Engineer: Which surface of the target, a bacterial PocR domain-containing protein, does this 81-residue minibinder cover?

The target sequence is: MLLEPDLVSCYFFNSFIWLLTECNDKGAPMKLTDILSVEQWIELEKDIHKKSGLNPTVYDTHGVSITRTTTWPNRLCPEIKAIPKGQTFICSTAHQNIAGAAQRSRKPVVDSCDAGMLKIVVPIYINDTFVGAAGGCGLLLEGGEVESFYVSKTLGVDEEKITELAQSVPVLSAEKAWSVADFIKERLDFIVNDYLKKG

The starting binder is: MTLLERLKRLLRRVERRKRILAQKANPDEPPIFNTDEIYYDEDDEDLYDLDNPDDQQMLIDKEQIRLIRAKIEEVEAELAQ

Predicted starting complex, target first:
């Protein structure tokens, strides 16, 4: 005779607060590798890049890539990320803001980083628990421009050099950007529903 | 868009971000729309926990607003010549 297990919630320390969250079969907070292998998440990233040209990423709840791969669509973003202040003031700041908006709305967000480049973030939920996000960056929306002054000031790199690097950033229409966001959402919905069906 | 228009848009983005952080820190208080009214006293900087991501982000937003405003003033002065 099998005893029906009590529903088990666990508390997780996040940003100096304790959160009630979904837990895996080991009693730890739910994470993306409980859902798919890293290799399977890399395949999603490849599909995002193929669809869009973005530098694709799957992010944990702290905004850290779980796949640790990059596919740079331009020559500017590598320079930004190579400098700690660029990573902090531009890339991490953009992710926290945009992923925060996606988490609050539970919907895809299409926005831009402070350097002016497109960033798409689609949140991943297991029931009511935020477990990460998928998306990408590194393109310009049509009509957009790289914020060369701000990038130059942040990096300590001559603005003329930043303007030159910015010429390498490919352009994407707003319609296509939302098509990509919808594609990611549909793939994530399938992944999550498949996971929940097996659990 | 002109440089001035882009700078003003960037300023609005950072200001909005600062308001969201301030609201998160004081969820029972009404929103503060003027970011200069979001108090960040330099005498209180020693009380910020730099290992706290929200405190770190508030300091980043403060510096970004300062830099962008200074550039806007510079550009406006040049256009007035």
């Amino acid at each position: 005779m099998l005893l029906e297990p009590d529903l088990v919630s666990c508390y997780f320390f996040n940003s100096f607060i304790w959160l009630l969250t979904e837990c895996n079969d080991k009693g730890a907070p739910m994470k993306l590798t409980d859902i798919l292998s890293v290799e399977q998440w890399i395949e999603l990233e490849k599909d995002i890049h193929k669809k869009s040209g973005l530098n694709p990423t799957v992010y944990d709840t702290h905004g850290v890539s779980i796949t640790r791969t990059t596919t740079w669509p331009n020559r500017l973003c590598p320079e930004i990320k190579a400098i700690p202040k660029g990573q902090t003031f531009i890339c991490s700041t953009a992710h926290q803001n945009i992923a925060g908006a996606a988490q609050r709305s539970r919907k895809p967000v299409v926005d831009s980083c402070d350097a002016g480049m497109l960033k798409i973030v689609v949140p991943i939920y297991i029931n009511d628990t935020f477990v990460g996000a998928a998306g990408g960056c590194g393109l310009l929306l049509e009509g957009g421009e790289v914020e060369s002054f701000y990038v130059s000031k942040t990096l300590g790199v001559d603005e003329e050099k930043i303007t030159e690097l910015a010429q390498s950033v490919p352009v994407l229409s707003a319609e296509k950007a939302w098509s990509v966001a919808d594609f990611i959402k549909e793939r994530l919905d399938f992944i999550v529903n498949d996971y929940l069906k097996k659990g | 868009m002109t440089l001035l228009e882009r700078l003003k848009r960037l300023l609005r983005r950072v200001e909005r971000r600062k308001r969201i952080l301030a609201q998160k820190a004081n969820p029972d208080e009404p929103p503060i729309f003027n970011t200069d009214e979001i108090y960040y006293d330099e005498d209180d900087e020693d009380l910020y926990d730099l290992d706290n991501p929200d405190d770190q982000q508030m300091l980043i937003d403060k510096e970004q607003i300062r830099l962008i405003r200074a550039k806007i003033e510079e550009v406006e002065a040049e256009l007035a010549q």

Analyst: The binder's first and third helices cover a patch of acidic and aromatic side chains. On the target, the acids include Asp111 in a strand and Asp114, Glu145 and Glu147 in loops, while helices supply Phe89, Phe149 and Tyr150. All structures and outcomes here are computational predictions, not experimental measurements.

Engineer: What does the first step, Ile68Leu in the binder's third helix, do?

Analyst: It is computed to be strongly favorable against the start, and it becomes the running best. Neither side chain keeps a stable contact with the target, so the contacts don't explain the gain. Leucine generally suits a helix better than beta-branched isoleucine, which may contribute.

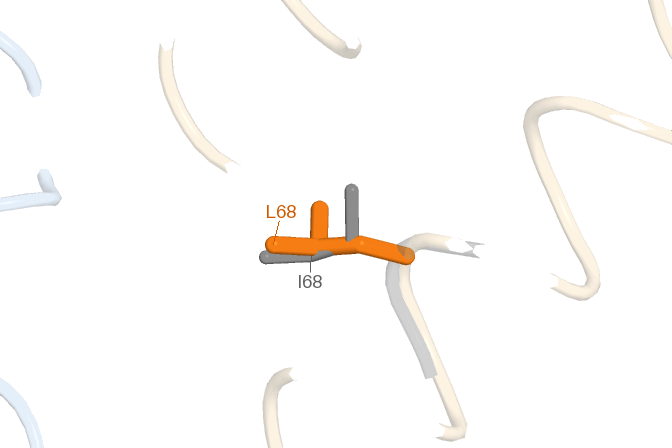
Ile68Leu, with the old side chain gray and the new one orange; target residues, blue in close-ups, are too distant to be drawn here. Each close-up shows one of several predicted models, with close polar atoms joined by dashes; some don't hold up in repeat predictions, and the text doesn't count them.

Engineer: With Leu68 carried forward, how does Arg13Val in the first helix fare?

Analyst: That mutation is computed to be very unfavorable. Binder Arg13 forms salt bridges with target Asp111 and Asp114 and a hydrogen bond to the backbone of Ser112. Valine's side chain can do none of this, and the variant has no reliable placement on the target.

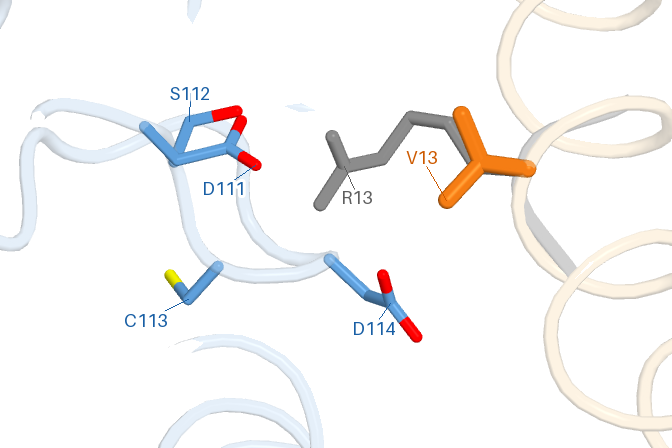
Arg13Val laid onto the earlier pose, with target Asp111, Ser112 and Asp114.

Engineer: What about Glu63Phe, in the third helix?

Analyst: Against the running best, it is computed to be strongly unfavorable. Binder Glu63 pairs with target Lys85 and rests against Phe89. Phenylalanine still meets Phe89 but gives up the salt bridge, and pairing the aromatic rings apparently does not compensate.

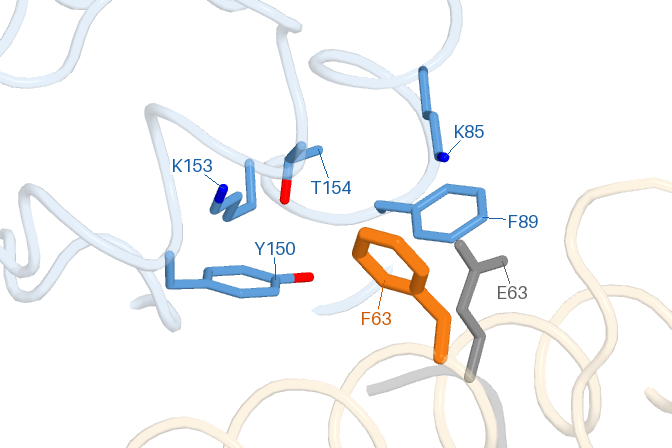
Glu63Phe, with target residues including Lys85 and Phe89.

Engineer: And phenylalanine in the first helix, as Arg13Phe?

Analyst: This is computed to be unfavorable by a wide margin, and no dependable bound arrangement emerges. The ring is large but uncharged, which suggests that bulk cannot replace arginine's bonds to the target's aspartates and backbone.

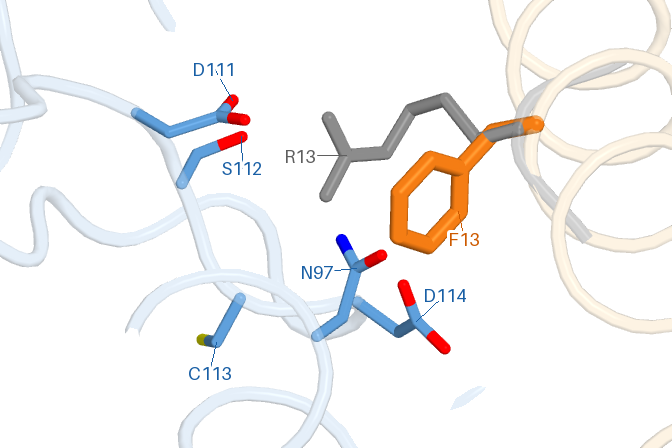
Arg13Phe laid onto the earlier pose, with target Asn97, Asp111 and Asp114.

Engineer: What happens with Arg17Val, one turn along that helix?

Analyst: The step is computed to be very unfavorable. Binder Arg17 lies against target Thr93 and Asn97 and forms a salt bridge with Asp114. With valine, the binder's position becomes uncertain, plausibly because both reach and charge are gone.

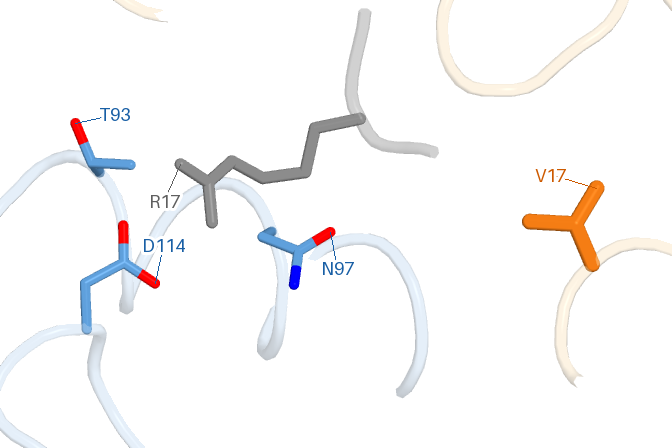
Arg17Val laid onto the earlier pose, with target Thr93, Asn97 and Asp114.

Engineer: How does Arg13Leu compare with the running best?

Analyst: It is computed to be strongly unfavorable, and the complex cannot be modelled with confidence. Leucine suits helices well, so the likelier problem is a hydrocarbon facing target Asp111 and Asp114, where arginine supplies a positive charge.

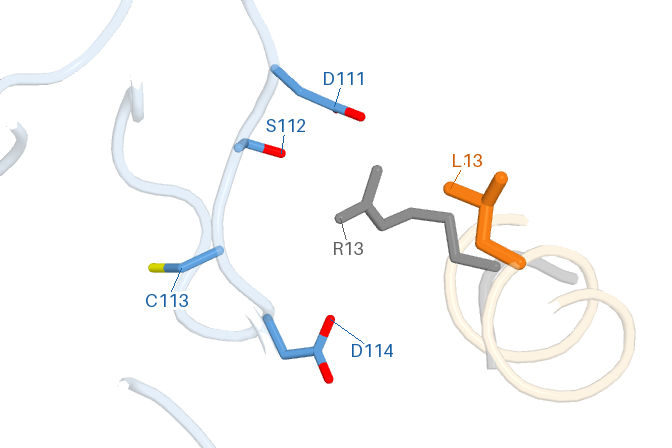
Arg13Leu laid onto the earlier pose, with target Asp111, Ser112 and Asp114.

Engineer: What does Gln64Arg do in the third helix?

Analyst: Arginine there is computed to be very unfavorable. Binder Gln64 hydrogen-bonds to target Asp114 and Tyr150. Arginine stays against Tyr150 and touches Phe89, but bonds to Thr154 instead. Despite gains elsewhere, binder Glu63 loses target Lys85 and Phe89, and binder Ile60 loses Thr88. The longer side chain may fit poorly where glutamine sits.

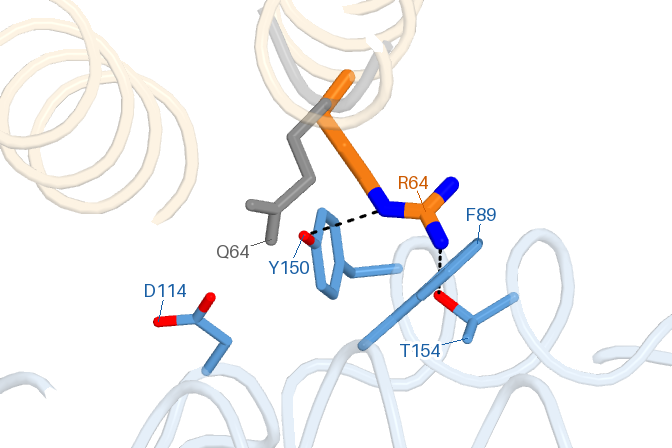
Gln64Arg, with target Phe89, Asp114, Tyr150 and Thr154.

Engineer: And Leu10Phe, in the first helix?

Analyst: The effect is computed to be large and unfavorable. Binder Leu10 nestles against target Asp114 and Tyr150, whereas the variant has no trustworthy docked position. A rigid ring is probably too bulky for that space.

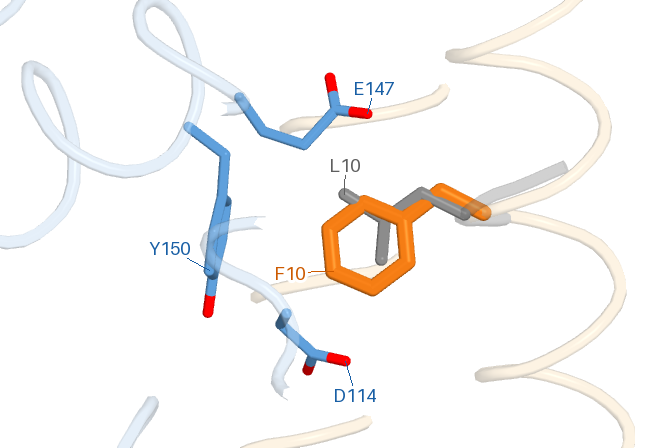
Leu10Phe laid onto the earlier pose, with target Asp114, Glu147 and Tyr150.

Engineer: What comes of Arg13Lys?

Analyst: Lysine is computed to be unfavorable, though less severely than the hydrophobic replacements. It keeps the salt bridge to target Asp111 and the bond to the Ser112 backbone, and adds one to that serine's side chain. However, it loses Asp114, and binder Glu63 loses target Lys85. Positive charge seems to do part of the job, while arginine's broad guanidinium group can span the aspartates.

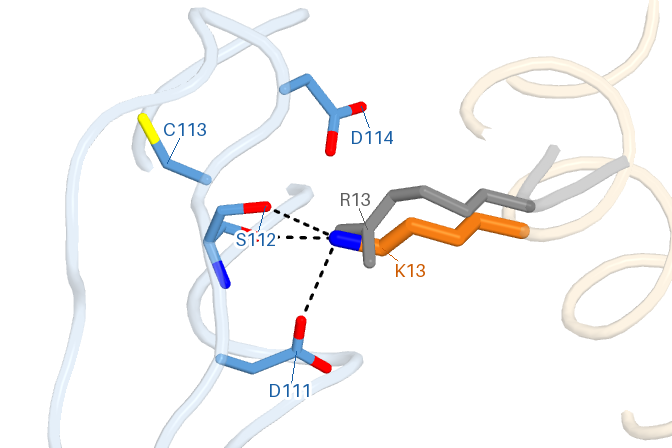
Arg13Lys, with target Asp111, Ser112 and Asp114.

Engineer: How does Leu67Trp, in the third helix, turn out?

Analyst: It is computed to be strongly unfavorable. Binder Leu67 only grazes target Phe149, while tryptophan presses against Phe149, Lys153 and Thr154. The binder shifts and gains other contacts, but its Gln57, Ile60 and Glu63 lose interactions with target Thr93, Thr88 and Lys85, respectively. The extra local packing may come at the expense of the overall fit.

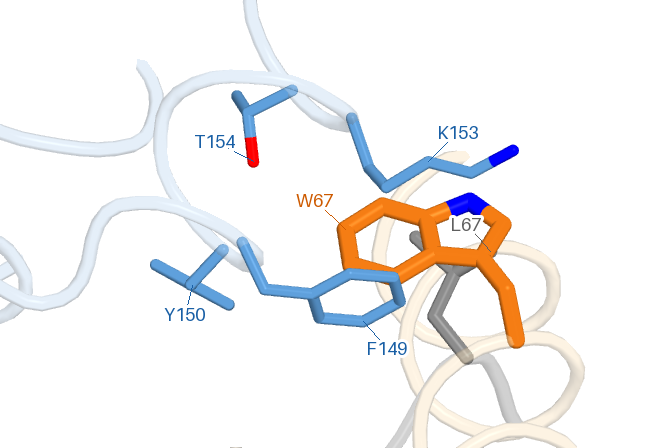
Leu67Trp, with target Phe149, Lys153 and Thr154.

Engineer: What about Arg17Asp?

Analyst: Reversing that charge is computed to be very unfavorable, and it leaves the binding geometry unresolved. Aspartate is much shorter than the arginine that reaches target Thr93 and Asn97, and it would likely repel Asp114. The running best still carries only Ile68Leu.

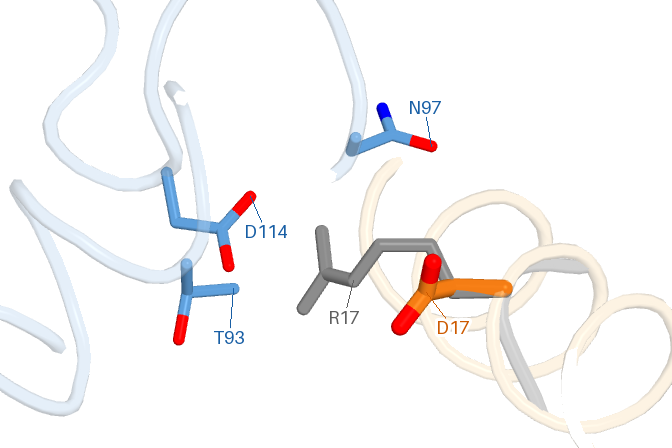
Arg17Asp laid onto the earlier pose, with target Thr93, Asn97 and Asp114.

Engineer: And Gln57Arg, in the third helix?

Analyst: By a large margin, that step is computed to be unfavorable. Binder Gln57 sits against target Thr93 and hydrogen-bonds to it. Arginine merely brushes target Gln96 and Asn97 as the binder moves, so the shorter, neutral amide appears to be the better partner for the threonine.

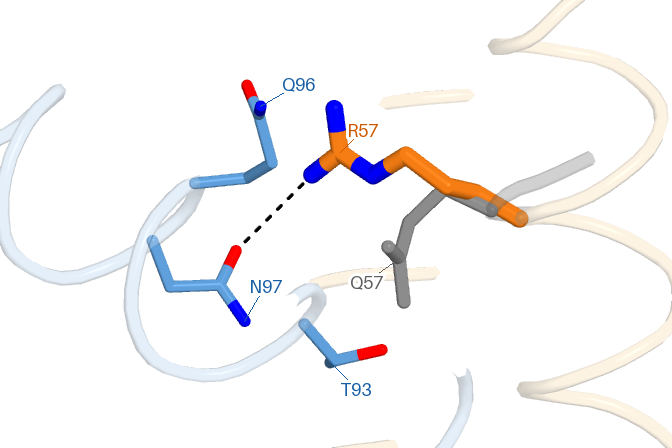
Gln57Arg, with target Thr93, Gln96 and Asn97.

Engineer: What does Ile60His do, a turn further along?

Analyst: It is computed to be favorable, and it joins Leu68 in the running best. Binder Ile60 touches target Thr88 and Phe89. Histidine keeps Phe89, trades Thr88 for Thr154 and hydrogen-bonds to Tyr150. A ring that can both pack and hydrogen-bond plausibly suits this mix of aromatic and hydroxyl groups.

The binder also resettles, bringing its Leu10, Gln56 and Leu68 against target Glu147, Phe89 and Phe149, respectively. Binder Arg17 leaves target Asn97, and binder Glu63 leaves Lys85 and Phe89, so losing that salt bridge probably does not fully explain the earlier setbacks.

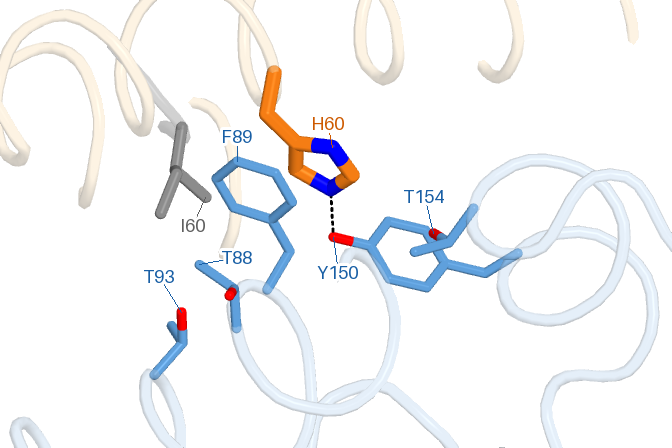
Ile60His, with target Thr88, Phe89, Tyr150 and Thr154.

Engineer: From that design, how does His60Val fare?

Analyst: Valine is computed to be strongly unfavorable, so His60 stays. Valine retains target Phe89 but loses Thr154 and the bond to Tyr150. In the shifted complex, binder Gln64 bonds to Tyr150 and the Phe89 backbone, while binder Gln57 loses its bond to target Thr93. Valine seems to offer neither histidine's polarity nor isoleucine's reach.

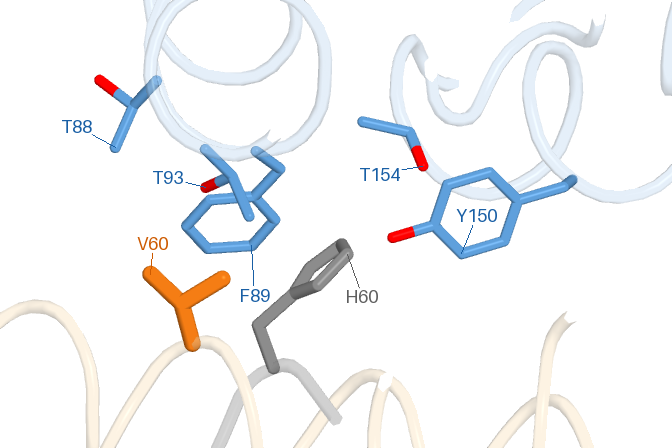
His60Val, with target Phe89, Thr93, Tyr150 and Thr154.

Engineer: What happens with Arg17Glu?

Analyst: The mutation is computed to be very unfavorable and is not kept. Glutamate only skims target Thr93 and Asn97, and the salt bridge to Asp114 disappears. The binder shifts, and its Gln56 leaves target Phe89. Together with valine and aspartate, this points to a need for a long, positive side chain.

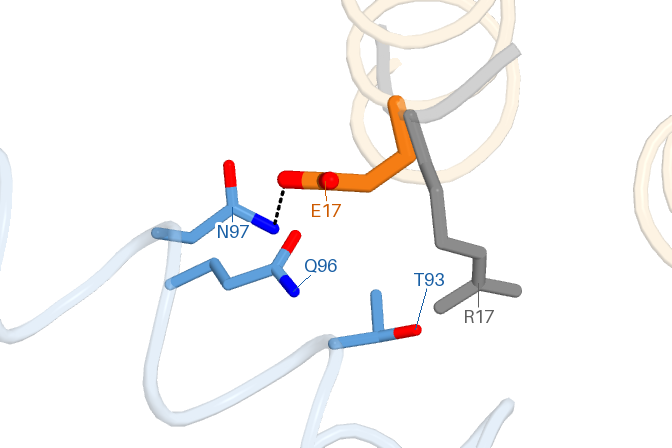
Arg17Glu, with the old binder laid onto the new pose beside target Thr93, Gln96 and Asn97.

Engineer: Which design ranks best overall?

Analyst: The one with Ile60His and Ile68Leu. It is computed to be strongly favorable relative to the start, and its interface is predicted with confidence.

Its sequence is: MTLLERLKRLLRRVERRKRILAQKANPDEPPIFNTDEIYYDEDDEDLYDLDNPDDQQMLHDKEQIRLLRAKIEEVEAELAQ

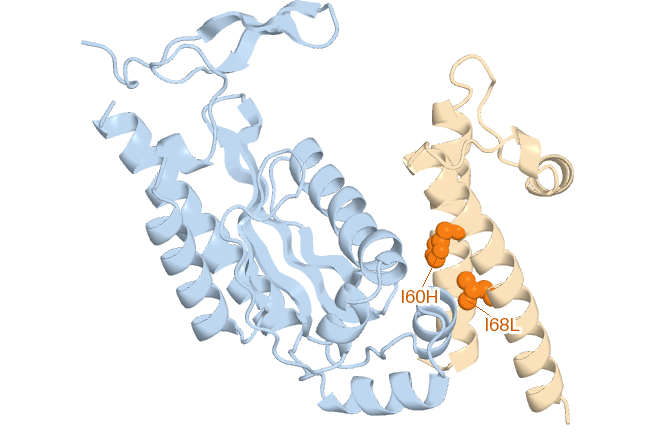
The whole final complex, with the target pale blue, the binder pale orange, and binder His60 and Leu68 as orange spheres.

Engineer: So what does this target want from a binder?

Analyst: On the binder's first helix, the predictions favor Arg13 and Arg17 facing the acidic patch of target Asp111 and Asp114, with leucine at position 10 against Tyr150. Binder Arg6 also pairs with target Glu147, though no step tests it.

On the third helix, they favor Gln57 bonding to target Thr93, His60 meeting Phe89 and bonding to Tyr150, and Gln64 beside that tyrosine. Leucines are preferred at 67 and 68, where they end up against target Phe149.

They disfavor hydrophobic side chains at binder position 13, where even lysine falls short, as well as valine or acids at 17, arginine at 57 or 64, and valine at 60. The large aromatics tried at 10, 63 and 67 are also predicted to hurt, even where the ring touches more of the target.